The target is a ribosomal protein L7Ae/L30e/S12e/Gadd45 domain-containing protein from a Clostridiales bacterium.

Target sequence: MNDQKVKGMIGLAVRARQAAAGSDACRILIRSGECGVLLIDSGTADNTRKKAEEMCERTGTPRRILPEGLIEAATGKSNMILGIRKGSFAEQILKESMNEE

Starting nanobody (VHH) binder: EVQLVESGGGLVQPGGSLRLSCAASGSIFSINFMAWYRQAPGKGRELVAGIFSDGPIYYADSVKGRFTISRDNAKNTLYLQMNSLRPEDTAVYYCAFWSFSNSSPSSKEYWGQGTLVTVSS

All structures and outcomes described here are computed predictions, not measurements.

The first mutant carries F33L+F52Y, with residues numbered sequentially along each chain. Binder F33, in CDR1, rests against target L12 and F89, while F52, in CDR2, meets target M9, S88, F89 and Q92. The mutant is predicted to bind far more loosely than the starting design, which remains the incumbent. No reliable binding geometry emerges. A smaller side chain at 33 and an added hydroxyl at 52 could each disturb the packing around target F89.

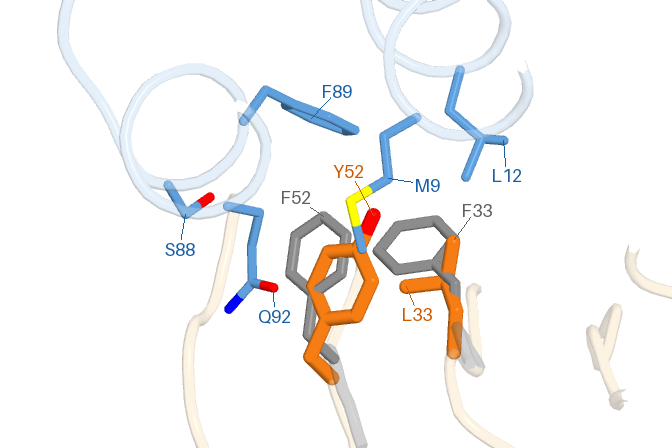
F33L+F52Y overlaid on the incumbent's pose near target M9, L12 and F89, with old side chains gray, new ones orange and target residues blue. Throughout, dashed lines are the polar contacts of just the one model drawn; some don't hold up in repeat predictions, and the text doesn't count them.

F52Y+D54N+F100W alters F52 together with binder D54, which forms a hydrogen bond to target Q92 and a salt bridge with K95, and CDR3 residue F100, which lies against target K5, G8 and L12. Predicted binding is sharply down relative to the incumbent. The binder cannot be placed with confidence, but asparagine gives up the charge that pairs with K95, and tryptophan may be too bulky beside the target helix.

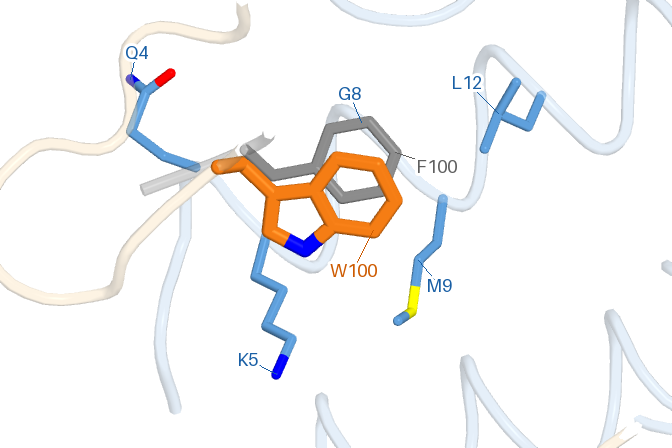
F100W overlaid on the incumbent's pose, beside target K5, G8 and L12.

D54H+F100E again replaces the binder's partner for target Q92 and K95 and its ring over target G8 and L12. If these substitutions are made, the binder is expected to bind much worse. Its position becomes uncertain. Histidine cannot supply a negative charge, and glutamate, although it could in principle pair with target K5, is probably costly to bury near L12.

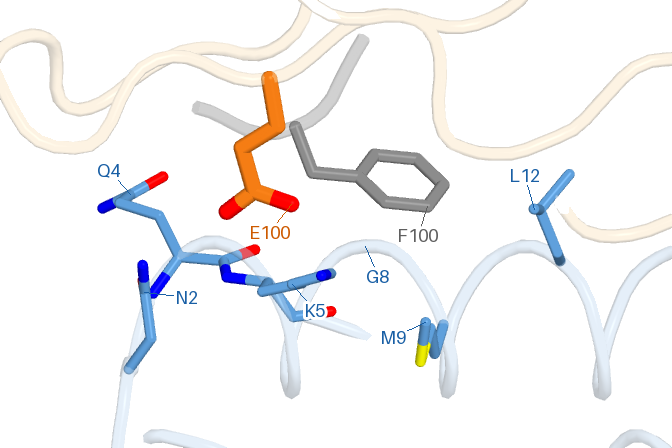
F100E superimposed on the incumbent complex, among target Q4, K5, G8, M9 and L12.

In F33L+D54R+Y58H, substitutions at binder F33 and D54 are joined by one at Y58, a CDR2 residue that leans on target Q18 and F89. Were they made, predicted binding would be severely compromised. There is no dependable complex to inspect. Arginine may repel target K95, while the other substitutions shrink the rings flanking target F89.

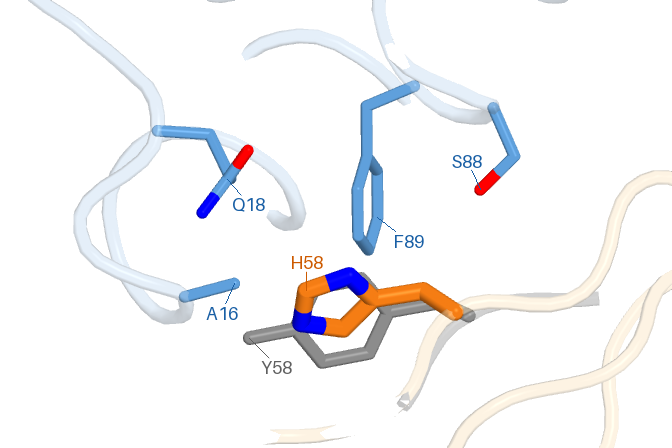
Y58H laid onto the incumbent's pose, near target A16, Q18 and F89.

F52H+Y58I exchanges the CDR2 aromatics that both touch target F89. The modelled binder holds the target far more loosely than the incumbent does and finds no convincing orientation. Histidine is smaller and more polar than phenylalanine, and isoleucine lacks a flat face, so either may cover F89 poorly.

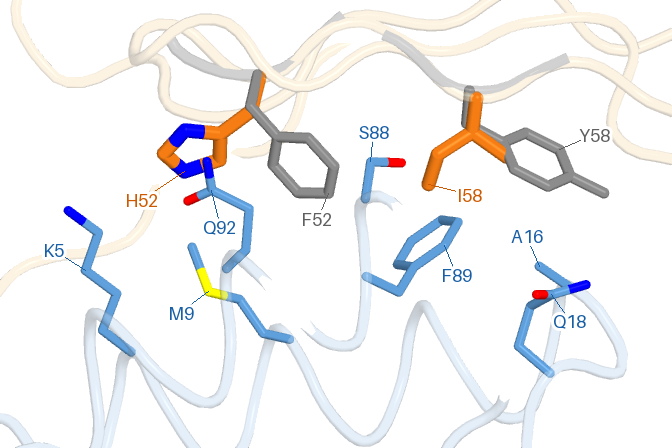
F52H+Y58I overlaid on the incumbent's pose, around target M9, Q18, F89 and Q92.

Y58S+P105N+S106R replaces the binder ring beside target Q18 and F89, along with two CDR3 residues: P105 grazes target Q4 and K7, and S106 just reaches Q4. Computed binding falls steeply against the incumbent, leaving the new contacts unresolved. Losing the ring is a plausible cause, though removing proline could also loosen the loop.

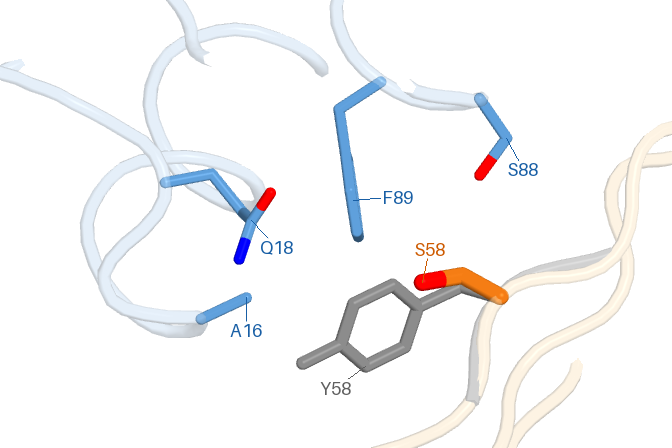
Y58S superimposed on the incumbent complex, beside target Q18, S88 and F89.

F33R+F52L changes the binder phenylalanines that together cover target M9, L12 and F89. With this pair in place, the binder is predicted to bind much worse. No trustworthy arrangement is found. Arginine would bring a charge into a nonpolar patch, and leucine may fill the space at 52 incompletely.

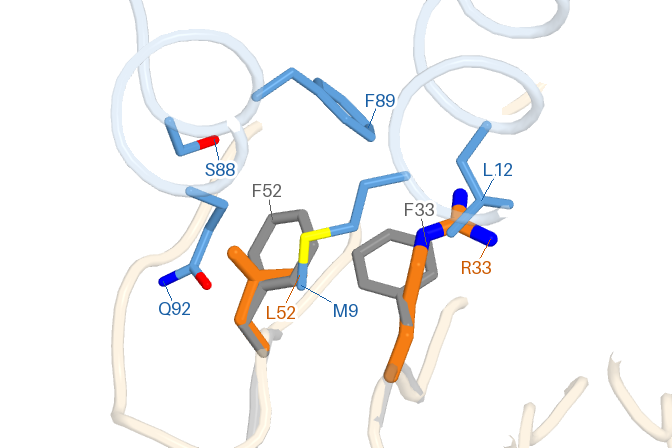
F33R+F52L laid onto the incumbent's pose, facing target M9, L12 and F89.

F33R+D54L affects both the binder's packing against target L12 and F89 and its polar links to Q92 and K95. If it were introduced, modelled binding would be badly impaired. The docking is too uncertain to interpret, but the chemistry appears mismatched at both sites, with a charge facing hydrophobic residues and a hydrocarbon facing polar ones.

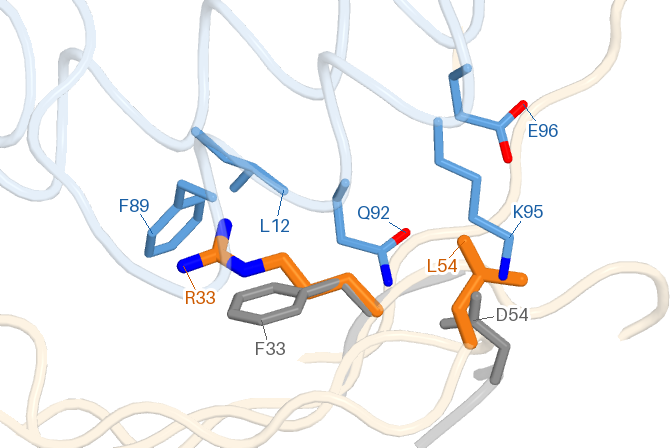
F33R+D54L overlaid on the incumbent's pose, with target L12, F89, Q92 and K95.

F33Y+F100I modifies binder rings that share target L12, the first also touching F89 and the second K5 and G8. Binding is predicted to be far looser than the incumbent's, with no well-defined complex. The hydroxyl at 33 may lack a partner, and branched isoleucine may fit less well than a ring over the flat surface that glycine leaves on the target helix.

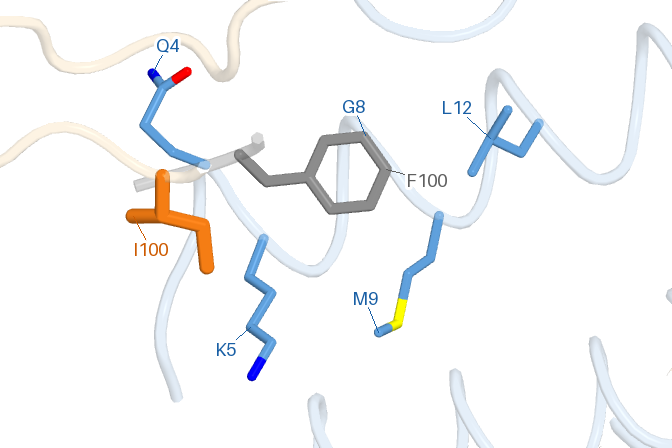
F100I superimposed on the incumbent complex, near target K5, G8 and L12.

F52T+Y58L+P105I replaces the binder's CDR2 rings on target F89 and the proline that brushes target Q4 and K7. Predicted binding drops far below that of the incumbent. The mutant has no credible placement. Reduced aromatic coverage of F89 is a reasonable explanation, although it cannot be separated from the change in CDR3.

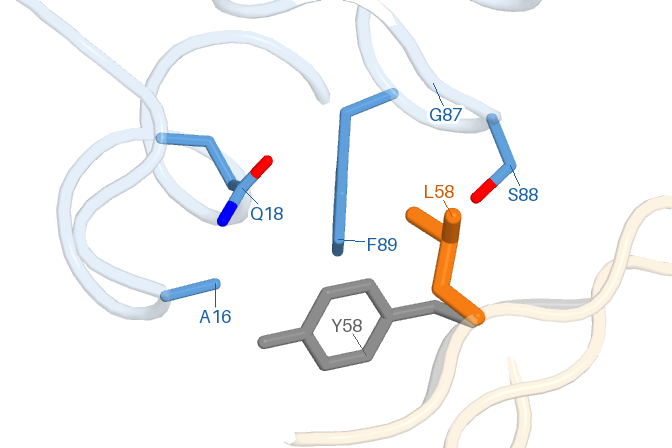
Y58L laid onto the incumbent's pose, beside target Q18, S88 and F89.

I57T+Y58F involves neighbours in CDR2: binder I57 makes a backbone hydrogen bond to target S88, and Y58 contacts target Q18 and F89. If both substitutions are made, the binder is expected to bind better, and this mutant becomes the incumbent. T57 keeps the backbone bond and F58 the same packing partners, so the contacts do not explain the gain. Phenylalanine may preserve the useful ring while avoiding the cost of desolvating a hydroxyl, but threonine could equally be responsible.

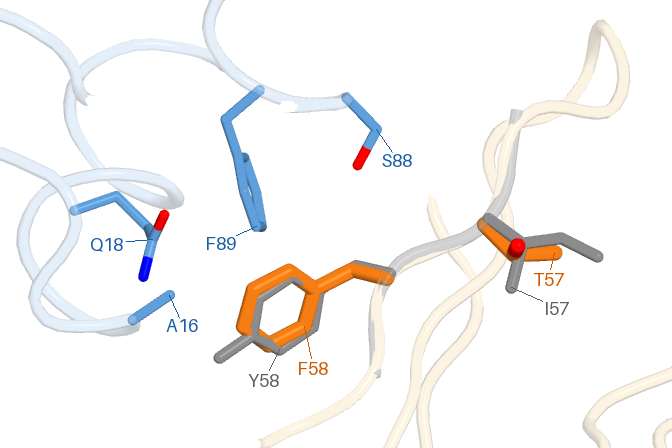
I57T+Y58F with target A16, Q18, S88 and F89.

On this new background, W98Y+F100R changes binder W98, which sits against target L12, and F100, which here spans target K5, G8, M9 and L12. Were these CDR3 substitutions made, computed binding would be heavily compromised. No reliable pose results. Arginine may be repelled by target K5, and tyrosine may bring an unsatisfied hydroxyl close to L12.

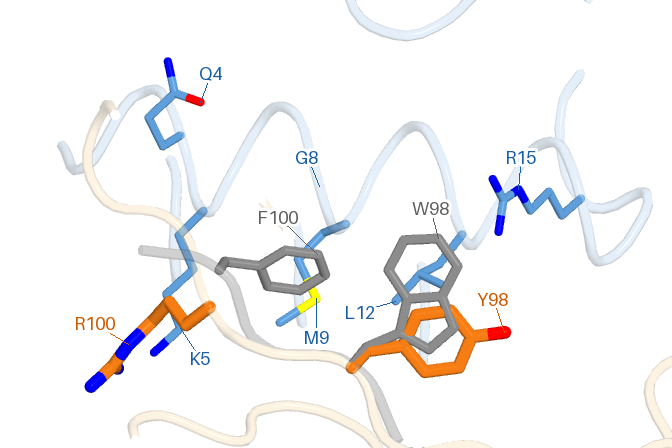
W98Y+F100R overlaid on the incumbent's pose, along target K5, G8, L12 and R15.

N32F+P56A+N102S reaches all three CDRs. Binder N32 only skims target K5 and M9, P56 has marginal contact with target S88 and Q92, and N102 hydrogen-bonds to target N2. The mutant is predicted to bind more tightly, and all three substitutions are carried forward. F32 now packs against target K5, M9 and L12, whereas A56 stays peripheral and S102 has no persistent contact. Binder F100 meanwhile leaves target G8, M9 and L12 and picks up N2. The new ring seems to take over part of the hydrophobic helix face, perhaps outweighing the lost hydrogen bond, although its effect is not isolated.

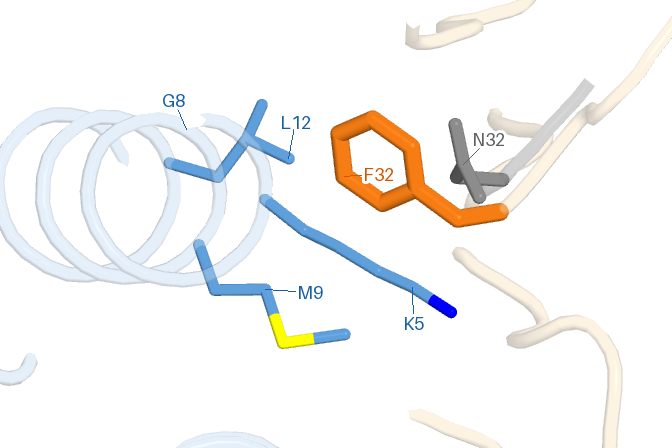
N32F with target K5, G8, M9 and L12.

F52Y+F100W enlarges binder F52, still against target M9, S88, F89 and Q92, and F100, now against target N2 and K5. Modelled binding is sharply down from the incumbent, and the binder's location is uncertain. Every mutant containing F52Y has fared similarly, which suggests that a hydroxyl fits poorly here, though another substitution always accompanies it.

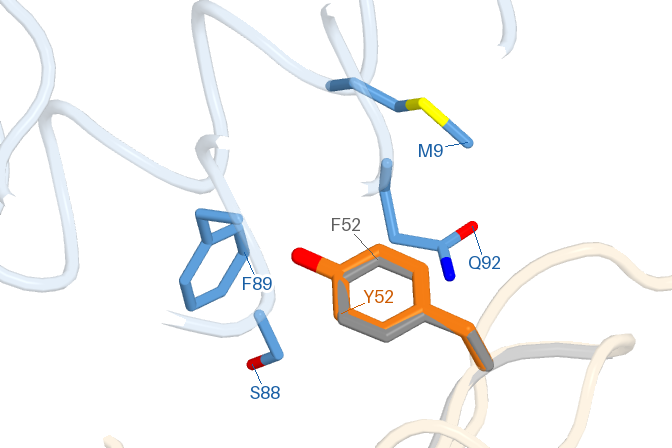
F52Y superimposed on the incumbent complex, among target M9, S88, F89 and Q92.

W98F+S107N changes the binder's indole on target L12 and a CDR3 serine that scarcely reaches target G8. With these substitutions, the binder is predicted to bind better, and the mutant takes over as incumbent. F98 retains the contact with L12, and N107 forms a hydrogen bond to the backbone of target Q4. The smaller ring may fit more comfortably, the longer amide may help anchor the loop, or both may contribute.

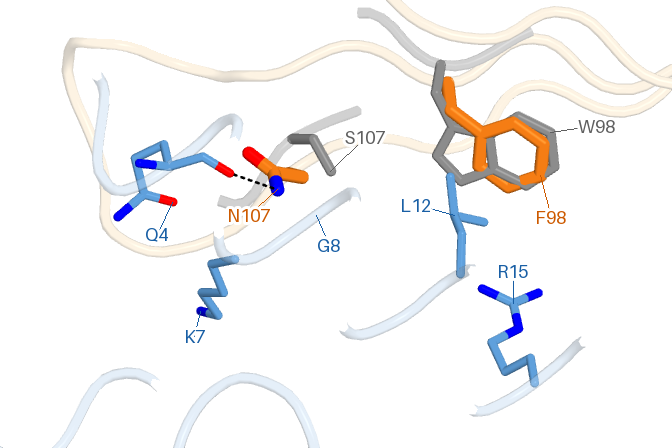
W98F+S107N with target Q4, G8, L12 and R15.

T57Y+E109Y replaces binder T57, bonded through its backbone to target S88, and CDR3 residue E109, which forms a salt bridge with target R15. If the pair were introduced, predicted binding would be greatly weakened. Y57 preserves the backbone bond, while Y109 offers R15 a hydrogen bond in place of the salt bridge. Loss of the charge pairing is the likelier cause, although added bulk at 57 may matter.

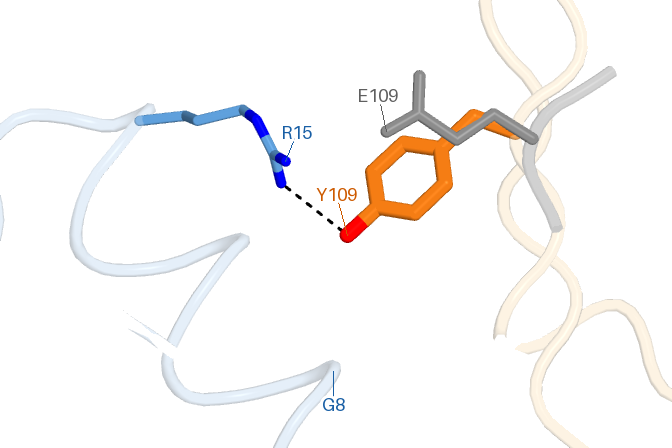
E109Y with target G8 and R15.

N107Y+E109Q exchanges the binder residues that engage the backbone of target Q4 and the charge of R15. The mutant is computed to bind far more loosely than the incumbent. Y107 gives up the bond to Q4, settles against target G8 and hydrogen-bonds to R15, which Q109 hardly reaches. Since glutamine resembles glutamate in size but is neutral, this result again points to the salt bridge, with the lost Q4 bond a possible further cost.

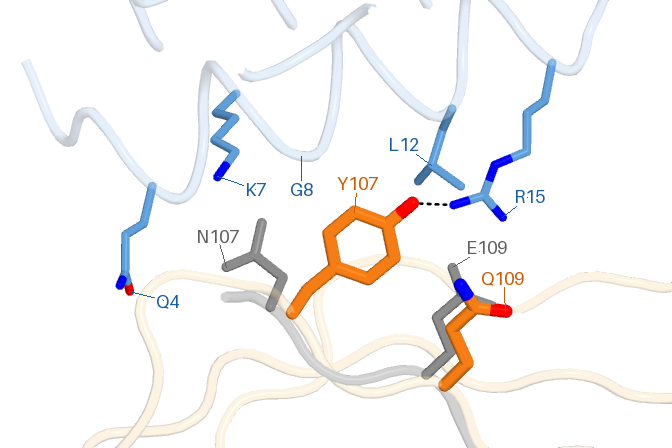
N107Y+E109Q with target Q4, G8 and R15.

F58K+F98Y+S104D alters binder F58, against target Q18 and F89, F98, against target L12, and S104, in glancing contact with target Q4. Predicted binding is far down on the incumbent, and no geometry can be assigned confidently. Lysine would replace a packing ring with a flexible charged chain, and tyrosine would add polarity near L12. The part played by aspartate is unclear.

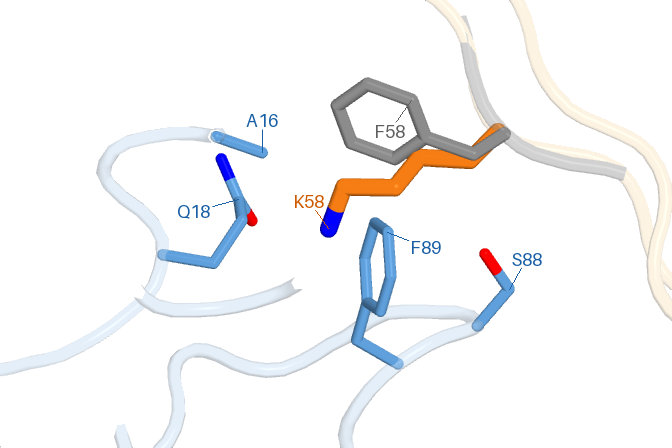
F58K laid onto the incumbent's pose, near target A16, Q18 and F89.

The best design overall carries N32F+P56A+I57T+Y58F+W98F+N102S+S107N. Its interface is modelled with confidence, and it is predicted to bind far better than the starting design.

Final sequence: EVQLVESGGGLVQPGGSLRLSCAASGSIFSIFFMAWYRQAPGKGRELVAGIFSDGATFYADSVKGRFTISRDNAKNTLYLQMNSLRPEDTAVYYCAFFSFSSSSPSNKEYWGQGTLVTVSS

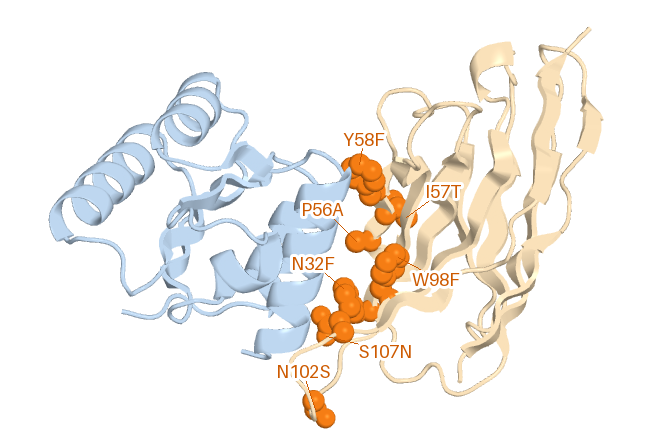
The final complex, with the target pale blue, the binder pale orange and the side chains that differ from the start as orange spheres.

The predictions favor a binder that covers the target's helical patch at G8, M9, L12 and F89 with nonpolar aromatic rings. Binder F33, F52 and F58, assisted by framework L47, surround target F89, while F32, F33 and F98 meet target L12, and F100 extends the packing to target N2, Q4 and K5. Acidic side chains are favored at the margins, where binder D54 pairs with target K95 and E109 with R15. Hydrogen bonds complete the interface, running from the binder backbone at 57 and 105 to target S88 and K7, from D54 to Q92, and from N107 to the backbone of Q4.

The predictions disfavor mutants that put charged or non-aromatic residues in place of the core rings, remove either acid, or introduce tyrosine at 33, 52 or 98 or tryptophan at 100. Because every substitution comes in combination, these preferences remain inferences about individual positions. Within that limit, the favored designs keep the aromatic core and its flanking salt bridges, use phenylalanine at 58 and 98, and build up lightly engaged sites with a ring at 32 and an amide at 107.